The target is the transposon Tn10 TetD protein.

Target sequence: MDLLKDMNTAMKYIEENLTNEIDFKVVARLAHCSEYHFKRMFSFLAGISLSEYIRRRRLSLAAFELHKSNVKVIDIALKCKRQIVPTY

Starting antibody Fv, numbered sequentially along each chain: VH: EVQLVQSGAEVKKPGESLKISCKGSGYDFADLWIGWVRQMPGKGLEWMGMILPDDSITRYSPSFQGQVTISADKSITTAYLQWSSLKASDTAMYYCARGLSPKDKDGKVPWGQGTLVTVSS VL: DIVMTQTPLSSPVTLGQPASISCRSSQSLVTSIGINQLSWLQQRPGQPPRLLIYKASNRASGVPDRFSGSGAGTDFTLKISRVEAEDVGVYYCMQDRKAPRTFGGGTKVEIK

Folding the sequences together gives this model.
Amino acid sequence: MDLLKDMNTAMKYIEENLTNEIDFKVVARLAHCSEYHFKRMFSFLAGISLSEYIRRRRLSLAAFELHKSNVKVIDIALKCKRQIVPTY
Amino acid sequence: EVQLVQSGAEVKKPGESLKISCKGSGYDFADLWIGWVRQMPGKGLEWMGMILPDDSITRYSPSFQGQVTISADKSITTAYLQWSSLKASDTAMYYCARGLSPKDKDGKVPWGQGTLVTVSS
Amino acid sequence: DIVMTQTPLSSPVTLGQPASISCRSSQSLVTSIGINQLSWLQQRPGQPPRLLIYKASNRASGVPDRFSGSGAGTDFTLKISRVEAEDVGVYYCMQDRKAPRTFGGGTKVEIK
């Protein structure tokens, strides 16, 4: 089990509970690390805090519907930070 | 201990505005979703929408979107349900309800006592 | 929206006998981590609703053990093993798997 897989599982839980209360003990268990380490790892990978990501996702859900099965949470975070890379 | 206390019953005429309230106490009001539920006379429960008071993020059920405004004032731990122009079909009991907290050991999800709104010409 | 269908609409029961209420959802209520996001509520006459069961099978605090919830996915059941006079009221299932949250139509339990 690699770290990125565990993070994506924890982020799926977060995505499924954007309109409910999020239990960060569950997040930590799914990620196999502490809440503190999870939040630091997310910030490093995504370039924004987990709380700001959740806030933006909750606001985005109110305006547009996203299908959880079609989008990985890490991919959404990276899209917010990536420059468009030209394909040749 | 954990309580949601709603404002009193209202008798209104069609076209009037109304704002009813739900005051939460005994928990961290800002951190938990609080929602509004309509119960028309003799009918079941209908979820209207909800707000997360910390960021004022709101979600409406589609049939209530644009029909009501849900808001909150976290400084006085109070959520609101508001109509700009009441219709006779708005006659109902209105409940506020809090979401289940992961930290609630007693497993109780508090509901307000209800606010009866009567709209008649 | 996820449609919640309850049966029966009315359940007249002799005092001390069991009652069983079914709830079916138009979509699966299970999350990617195996949690069924289905609650049961009780509304006694003239009272607000109260939570009985959450996550399909967990009794809320202060709920008697004669109430039990079971089921998964799209099919859920609330059982009352021995109906008492205080159990009269309307029972609702509710899902919070996908916004907007939705209720079943309710099942009225009454004493014959």

All structures and outcomes described here are model predictions, and none has been tested by experiment.

## Mutant 1: light-chain S32Y and D96H

The variant with light-chain S32Y and D96H is predicted to keep about the same affinity as the starting design, which remains the baseline. In CDR-L1, Ser32 hydrogen-bonds to target Glu16 through both backbone and side chain. Tyrosine keeps only the backbone bond but lies against target Thr9 and Lys12. In CDR-L3, His96 retains the aspartate's backbone bond to target Asn20 and adds one from its side chain. These gains and losses may cancel.

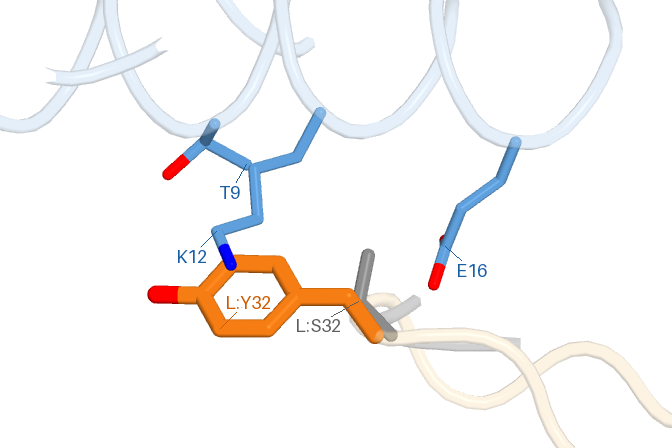
Light-chain S32Y, with the old side chain in gray, the new one in orange, and target Thr9, Lys12 and Glu16 in blue. In every panel, a dashed line is a polar contact in that particular model; a bond that most other predictions lack is treated as absent in the text.

## Mutant 2: heavy-chain M50H and light-chain A99Y

For heavy-chain M50H with light-chain A99Y, the prediction is a large decrease in binding. Met50 in CDR-H2 and Ala99 in CDR-L3 both rest against target Thr19, and with the two replaced, the model finds no reliable placement for the antibody. A polar imidazole may suit this contact poorly, or the bulky tyrosine may crowd it, but the pair cannot separate those explanations.

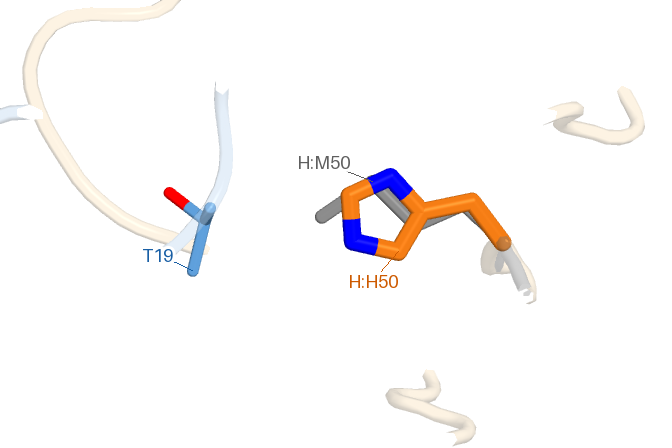
Heavy-chain M50H beside target Thr19, with the mutant laid onto the baseline pose.

## Mutant 3: heavy-chain W33K and light-chain S32H

Think of heavy-chain W33K with light-chain S32H as a severe downgrade to predicted binding. Trp33 in CDR-H1 spans target Thr19, Asn20 and Arg58 and hydrogen-bonds to the Asn20 backbone. Lysine lacks that broad ring and would bring a positive charge toward Arg58. Histidine, meanwhile, removes the serine hydroxyl that bonds to target Glu16. Either change could explain why no convincing complex emerges.

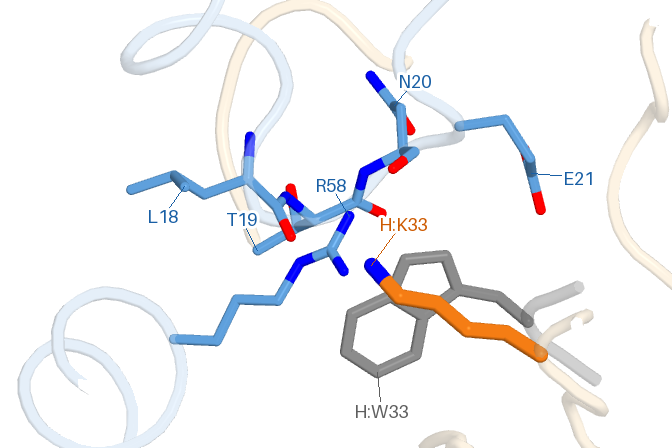
Heavy-chain W33K superimposed on the baseline pose, among target Leu18, Thr19, Asn20, Glu21 and Arg58.

## Mutant 4: light-chain S32G

The computed verdict on light-chain S32G is sharply reduced binding. This change alone is enough to leave the binding mode uncertain. Glycine could in principle keep the backbone bond to target Glu16, but it offers the carboxylate no hydroxyl and gives CDR-L1 more freedom to move. Serine probably contributes both a polar contact and some control over the loop's shape.

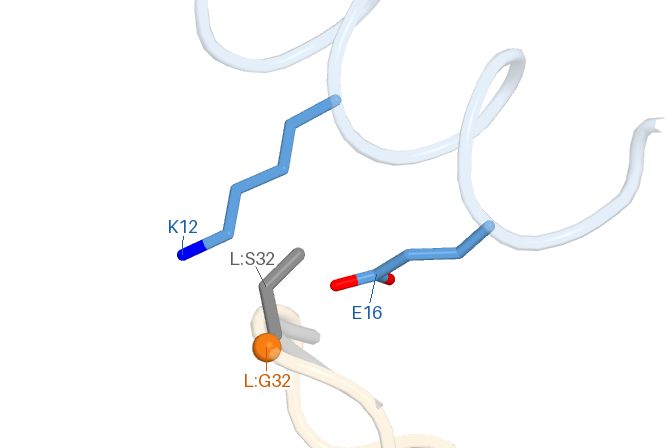
Light-chain S32G near target Lys12 and Glu16.

## Mutant 5: heavy-chain L52D and T58L

With heavy-chain L52D and T58L, the antibody is predicted to underperform the baseline by a wide margin, and it no longer docks with confidence. Both positions are in CDR-H2, where Leu52 lies against target Arg58 and Thr58 has no consistent target partner. Aspartate might look like a match for arginine, but it gives up nonpolar surface and is costly to bury. That makes L52D the likelier cause, although T58L could also disturb the loop.

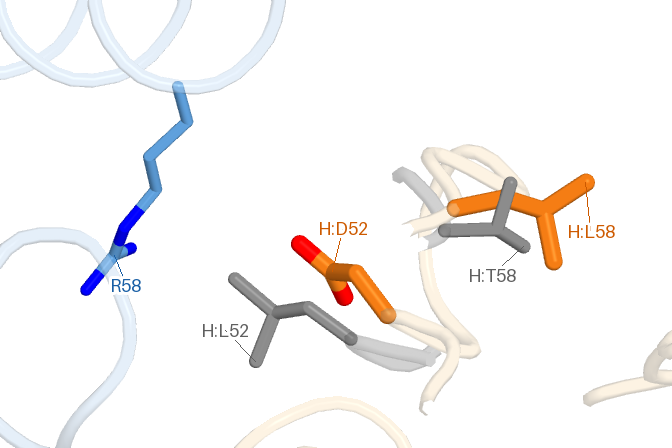
Heavy-chain L52D and T58L with target Arg58, overlaid on the baseline pose.

## Mutant 6: heavy-chain D54K

The heavy-chain D54K variant gains predicted affinity and becomes the baseline. Neither aspartate nor lysine makes a lasting contact with the target from this CDR-H2 position, so the contacts do not explain the gain. An indirect effect on loop conformation or overall charge is possible.

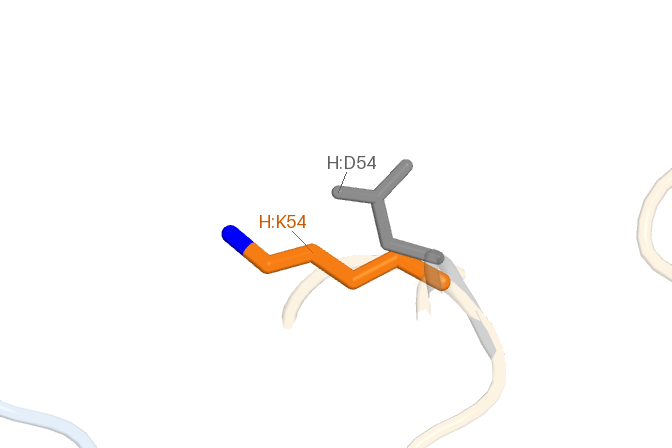
Heavy-chain D54K, with no target residue close enough to draw.

## Mutant 7: heavy-chain D55S and K103T

The modelled effect of heavy-chain D55S with K103T is a decrease in binding. Asp55 in CDR-H2 sits against target Arg55, whereas the shorter, neutral serine only grazes it. Position 103 in CDR-H3 does not engage the target as either lysine or threonine. Losing contact and a complementary charge beside Arg55 is the simpler explanation, though D55S is not tested alone.

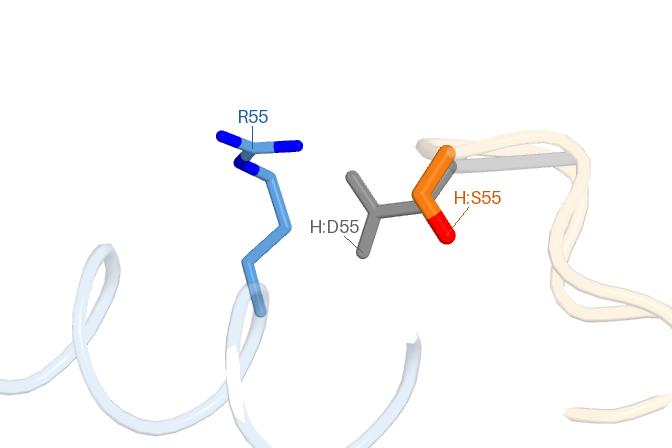
Heavy-chain D55S next to target Arg55.

## Mutant 8: light-chain Q37R

Light-chain Q37R is an upgrade to predicted binding, and it joins heavy-chain D54K in the baseline. Gln37 in CDR-L1 hydrogen-bonds to target Asn17. The longer arginine instead lies against target Asn20 and forms a salt bridge with Glu21.

The surroundings shift too. Light-chain Lys55 gains its own salt bridge to Glu21, heavy-chain Leu100 replaces heavy-chain Leu32 against that glutamate, and heavy-chain Trp33 loses its bond to the Asn20 backbone. Better charge pairing around Glu21 appears to outweigh the losses.

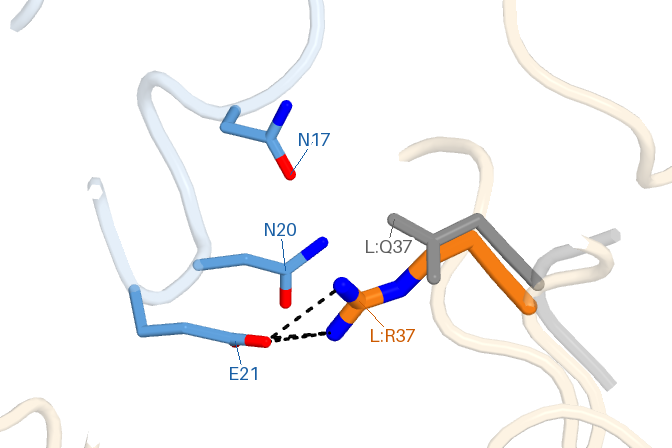
Light-chain Q37R with target Asn17, Asn20 and Glu21.

## Mutant 9: light-chain R101D

The verdict on light-chain R101D is much weaker predicted binding, with no dependable model of the complex. Arg101 in CDR-L3 hydrogen-bonds to target Asn20 and to the backbone of Thr19. An aspartate side chain is much shorter and cannot donate those bonds. It also puts negative charge near a target loop that already carries Glu21 and Asp23, which may compound the loss.

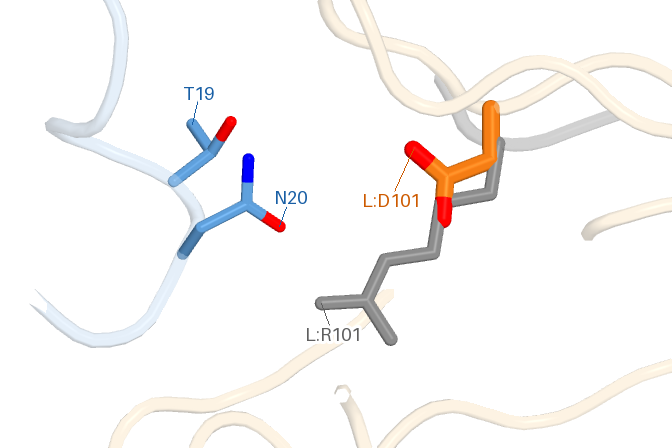
Light-chain R101D beside target Thr19 and Asn20.

## Mutant 10: light-chain I35V

With light-chain I35V, the antibody is expected to perform much like the baseline, and the change is not carried forward. This CDR-L1 residue has no steady hold on the target before or after losing a carbon. Heavy-chain Trp33 regains its bond to the backbone of target Asn20, but that brings no clear benefit.

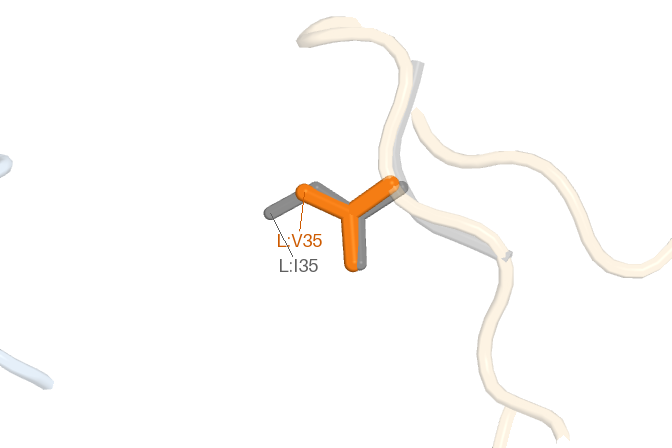
Light-chain I35V, with no target residue within drawing range.

## Mutant 11: heavy-chain I57Q and light-chain R101S

The variant carrying heavy-chain I57Q and light-chain R101S loses much of its predicted affinity and cannot be placed reliably on the target. Ile57 in CDR-H2 presses against target Arg58 and Leu59, a contact that probably favors a nonpolar side chain over glutamine. Serine at 101 is likely too short to reproduce the arginine's bonds to target Thr19 and Asn20. Each change's share of the loss is unknown.

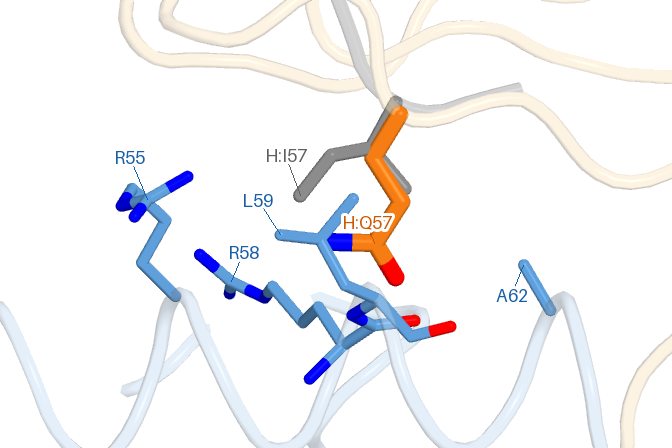
Heavy-chain I57Q laid onto the baseline pose, near target Arg55, Arg58, Leu59 and Ala62.

## Mutant 12: heavy-chain I34L

For heavy-chain I34L, the predicted change in binding is essentially none, so the baseline keeps isoleucine. Although it follows Trp33 in CDR-H1, position 34 makes no persistent target contact with either side chain. Light-chain Arg37 picks up a hydrogen bond to target Asn17 without shifting the outcome.

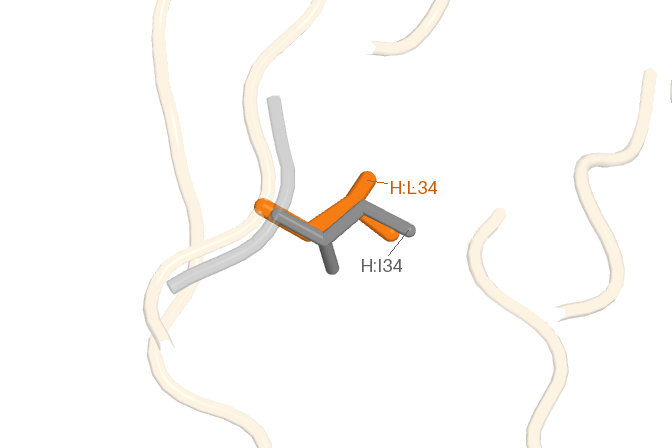
Heavy-chain I34L, with no target residue near enough to show.

## Mutant 13: light-chain S32Q

Think of light-chain S32Q as a major downgrade to modelled binding. In the current baseline, Ser32 touches target Lys12 as well as bonding to Glu16. Glutamine keeps the backbone bond and rests against Glu16, but loses the side-chain bond and the Lys12 contact.

Farther away, target Glu21 loses its salt bridges to light-chain Arg37 and Lys55, and heavy-chain Leu32 takes over from Leu100 beside it. The longer side chain may shift how the whole antibody sits. Size alone is an unlikely explanation, since tyrosine is tolerated alongside D96H in mutant 1.

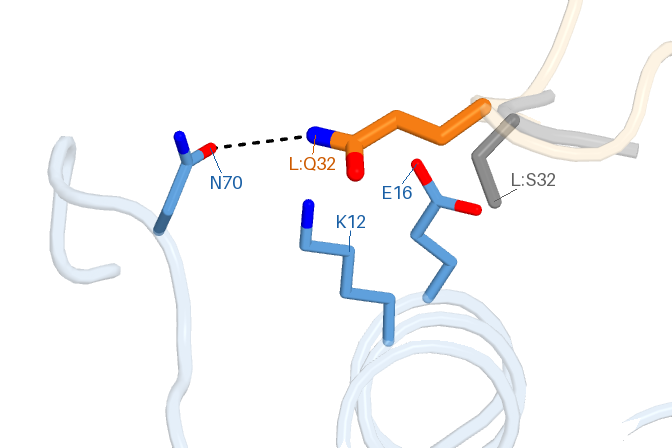
Light-chain S32Q with target Lys12, Glu16 and Asn70.

## Mutant 14: light-chain D96N

The model's verdict on light-chain D96N is reduced binding. Locally the change looks attractive: asparagine keeps the backbone bond to target Asn20 and adds a side-chain bond, while heavy-chain Trp33 gains bonds to target Asn20 and Glu21. However, light-chain Arg37 loses both its Asn20 contact and its Glu21 salt bridge, and heavy-chain Leu100 again yields to Leu32. Asp96 may help position Arg37, an arrangement that seems worth more than the added hydrogen bonds.

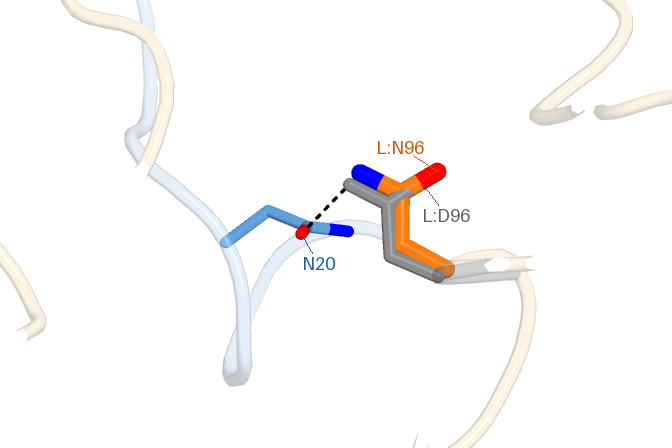
Light-chain D96N beside target Asn20.

## Mutant 15: heavy-chain K103T and light-chain D96N

With heavy-chain K103T and light-chain D96N together, the antibody is predicted to underperform the baseline. Thr103, like the lysine it replaces, finds no regular target partner. Asn96 again bonds to target Asn20, and light-chain Arg37 again lets go of Asn20 and Glu21, this time bonding to target Asn17. The resemblance to D96N alone suggests that it drives the loss and that K103T offers no rescue.

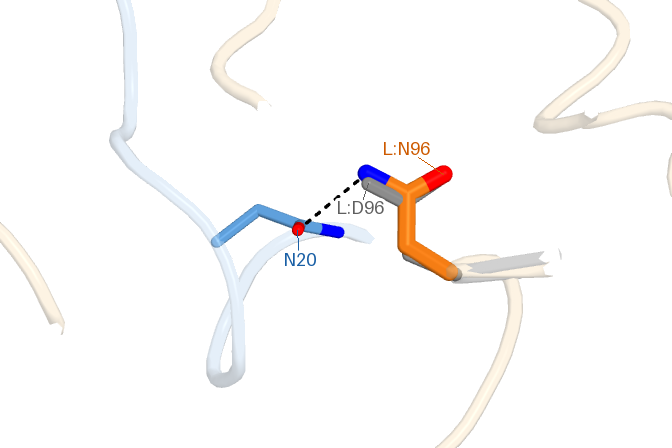
Light-chain D96N in the double mutant, with target Asn20.

## Mutant 16: light-chain S32Y and R101Q

The light-chain S32Y and R101Q variant suffers a large loss of predicted affinity and yields no trustworthy bound structure. It replaces the serine that meets target Lys12 and Glu16 and the arginine that bonds to Thr19 and Asn20. Glutamine can donate hydrogen bonds, but it lacks arginine's reach and charge. R101Q is the stronger suspect, although the earlier tolerance of S32Y comes from a different background.

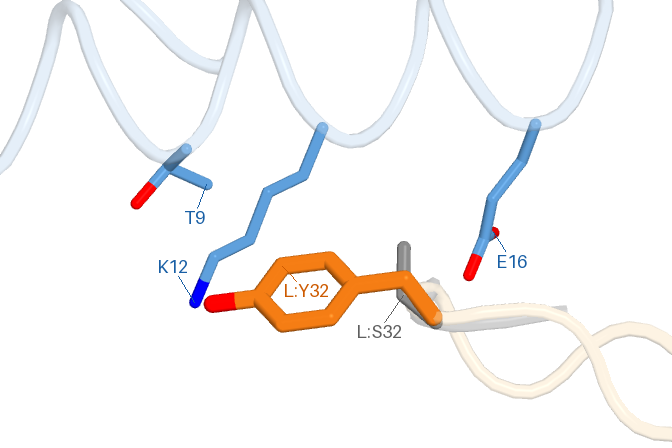
Light-chain S32Y near target Thr9, Lys12 and Glu16.

## Mutant 17: light-chain A99V and R101K

For light-chain A99V with R101K, the prediction is an increase in binding, and both CDR-L3 changes enter the baseline. Valine keeps alanine's contact with target Thr19 while offering more nonpolar surface. Lysine preserves the positive charge and the bond to target Asn20 but gives up the bond to the Thr19 backbone. Heavy-chain Trp33 also recovers its bond to the Asn20 backbone. The pair may fit this loop more snugly, but neither change can be credited separately.

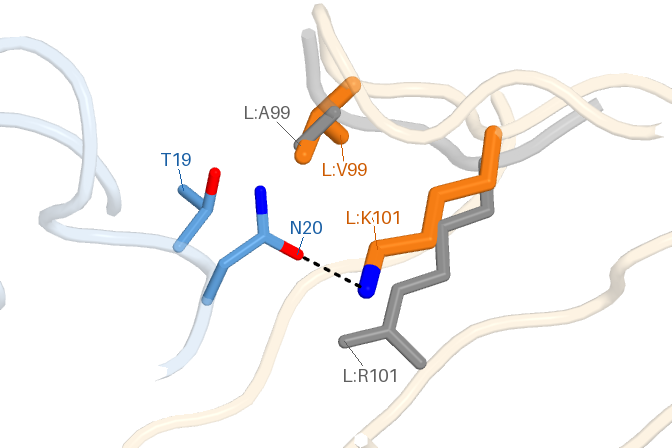
Light-chain R101K and A99V with target Thr19 and Asn20.

## Mutant 18: heavy-chain I57L

Heavy-chain I57L is a downgrade to predicted binding, so isoleucine stays. Leucine touches the same target residues, Arg58 and Leu59, leaving the loss unexplained by the contacts. Isoleucine's branching close to the backbone may better fit this helix surface or support CDR-H2.

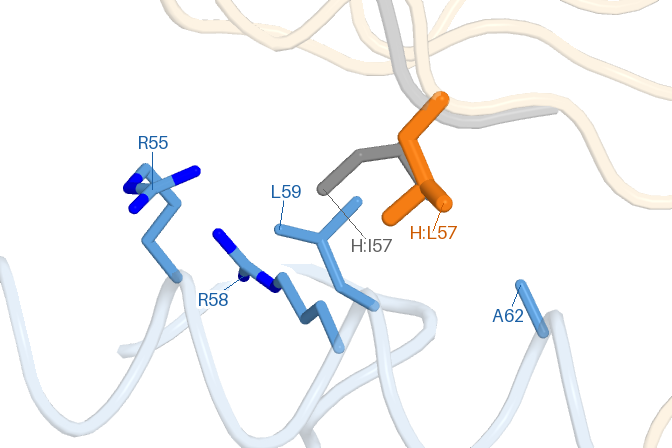
Heavy-chain I57L among target Arg55, Arg58, Leu59 and Ala62.

## The final design and what the target favors

The best design overall is mutant 17, which carries heavy-chain D54K and light-chain Q37R, A99V and R101K. It is predicted to bind far better than the starting design, and its interface is modelled with confidence.

Final sequence: VH: EVQLVQSGAEVKKPGESLKISCKGSGYDFADLWIGWVRQMPGKGLEWMGMILPKDSITRYSPSFQGQVTISADKSITTAYLQWSSLKASDTAMYYCARGLSPKDKDGKVPWGQGTLVTVSS VL: DIVMTQTPLSSPVTLGQPASISCRSSQSLVTSIGINRLSWLQQRPGQPPRLLIYKASNRASGVPDRFSGSGAGTDFTLKISRVEAEDVGVYYCMQDRKVPKTFGGGTKVEIK

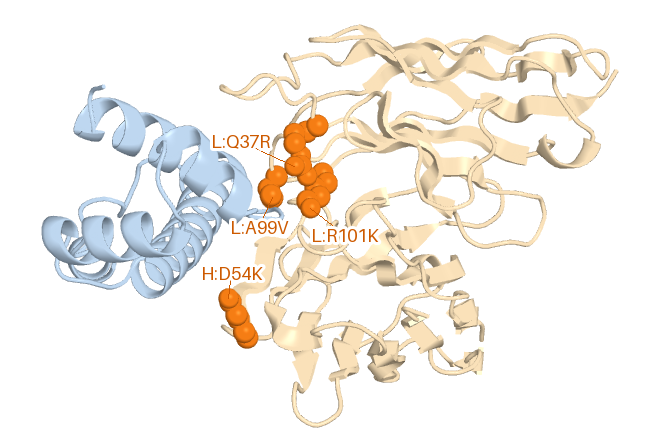
The whole final complex, with the target in pale blue, the antibody in pale orange, and side chains that differ from the start as orange spheres.

The predictions favor long, positive side chains facing the target loop from Thr19 to Glu21. Light-chain Arg37 and Lys55 pair with Glu21, and light-chain Asp96 appears to support that arrangement better than asparagine does. Light-chain position 101 reaches Asn20 as arginine, or as lysine alongside Val99. Every mutant with aspartate, serine or glutamine there fares far worse, though only aspartate is tested alone.

Around these charges, the models favor well-fitted nonpolar contacts. Heavy-chain Trp33 and Met50 join light-chain Val99 at target Thr19, while heavy-chain Leu52 and Ile57 meet the helix at target Arg58, with heavy-chain Asp55 beside target Arg55. Most of the evidence here comes from paired changes, but position 57 shows that even an isomer can cost predicted affinity.

At target Glu16, serine is the best-supported choice for light-chain position 32. Glycine and glutamine are strongly disfavored, and tyrosine breaks even only in one pairing. Light-chain Arg97 also pairs with Glu16, and light-chain Ile33 covers target Tyr13 and Leu30, but neither is varied.

The predictions therefore favor keeping heavy-chain Lys54 despite its unexplained benefit, avoiding polar replacements at the nonpolar contacts, and passing up extra hydrogen bonds that cost a salt bridge to target Glu21.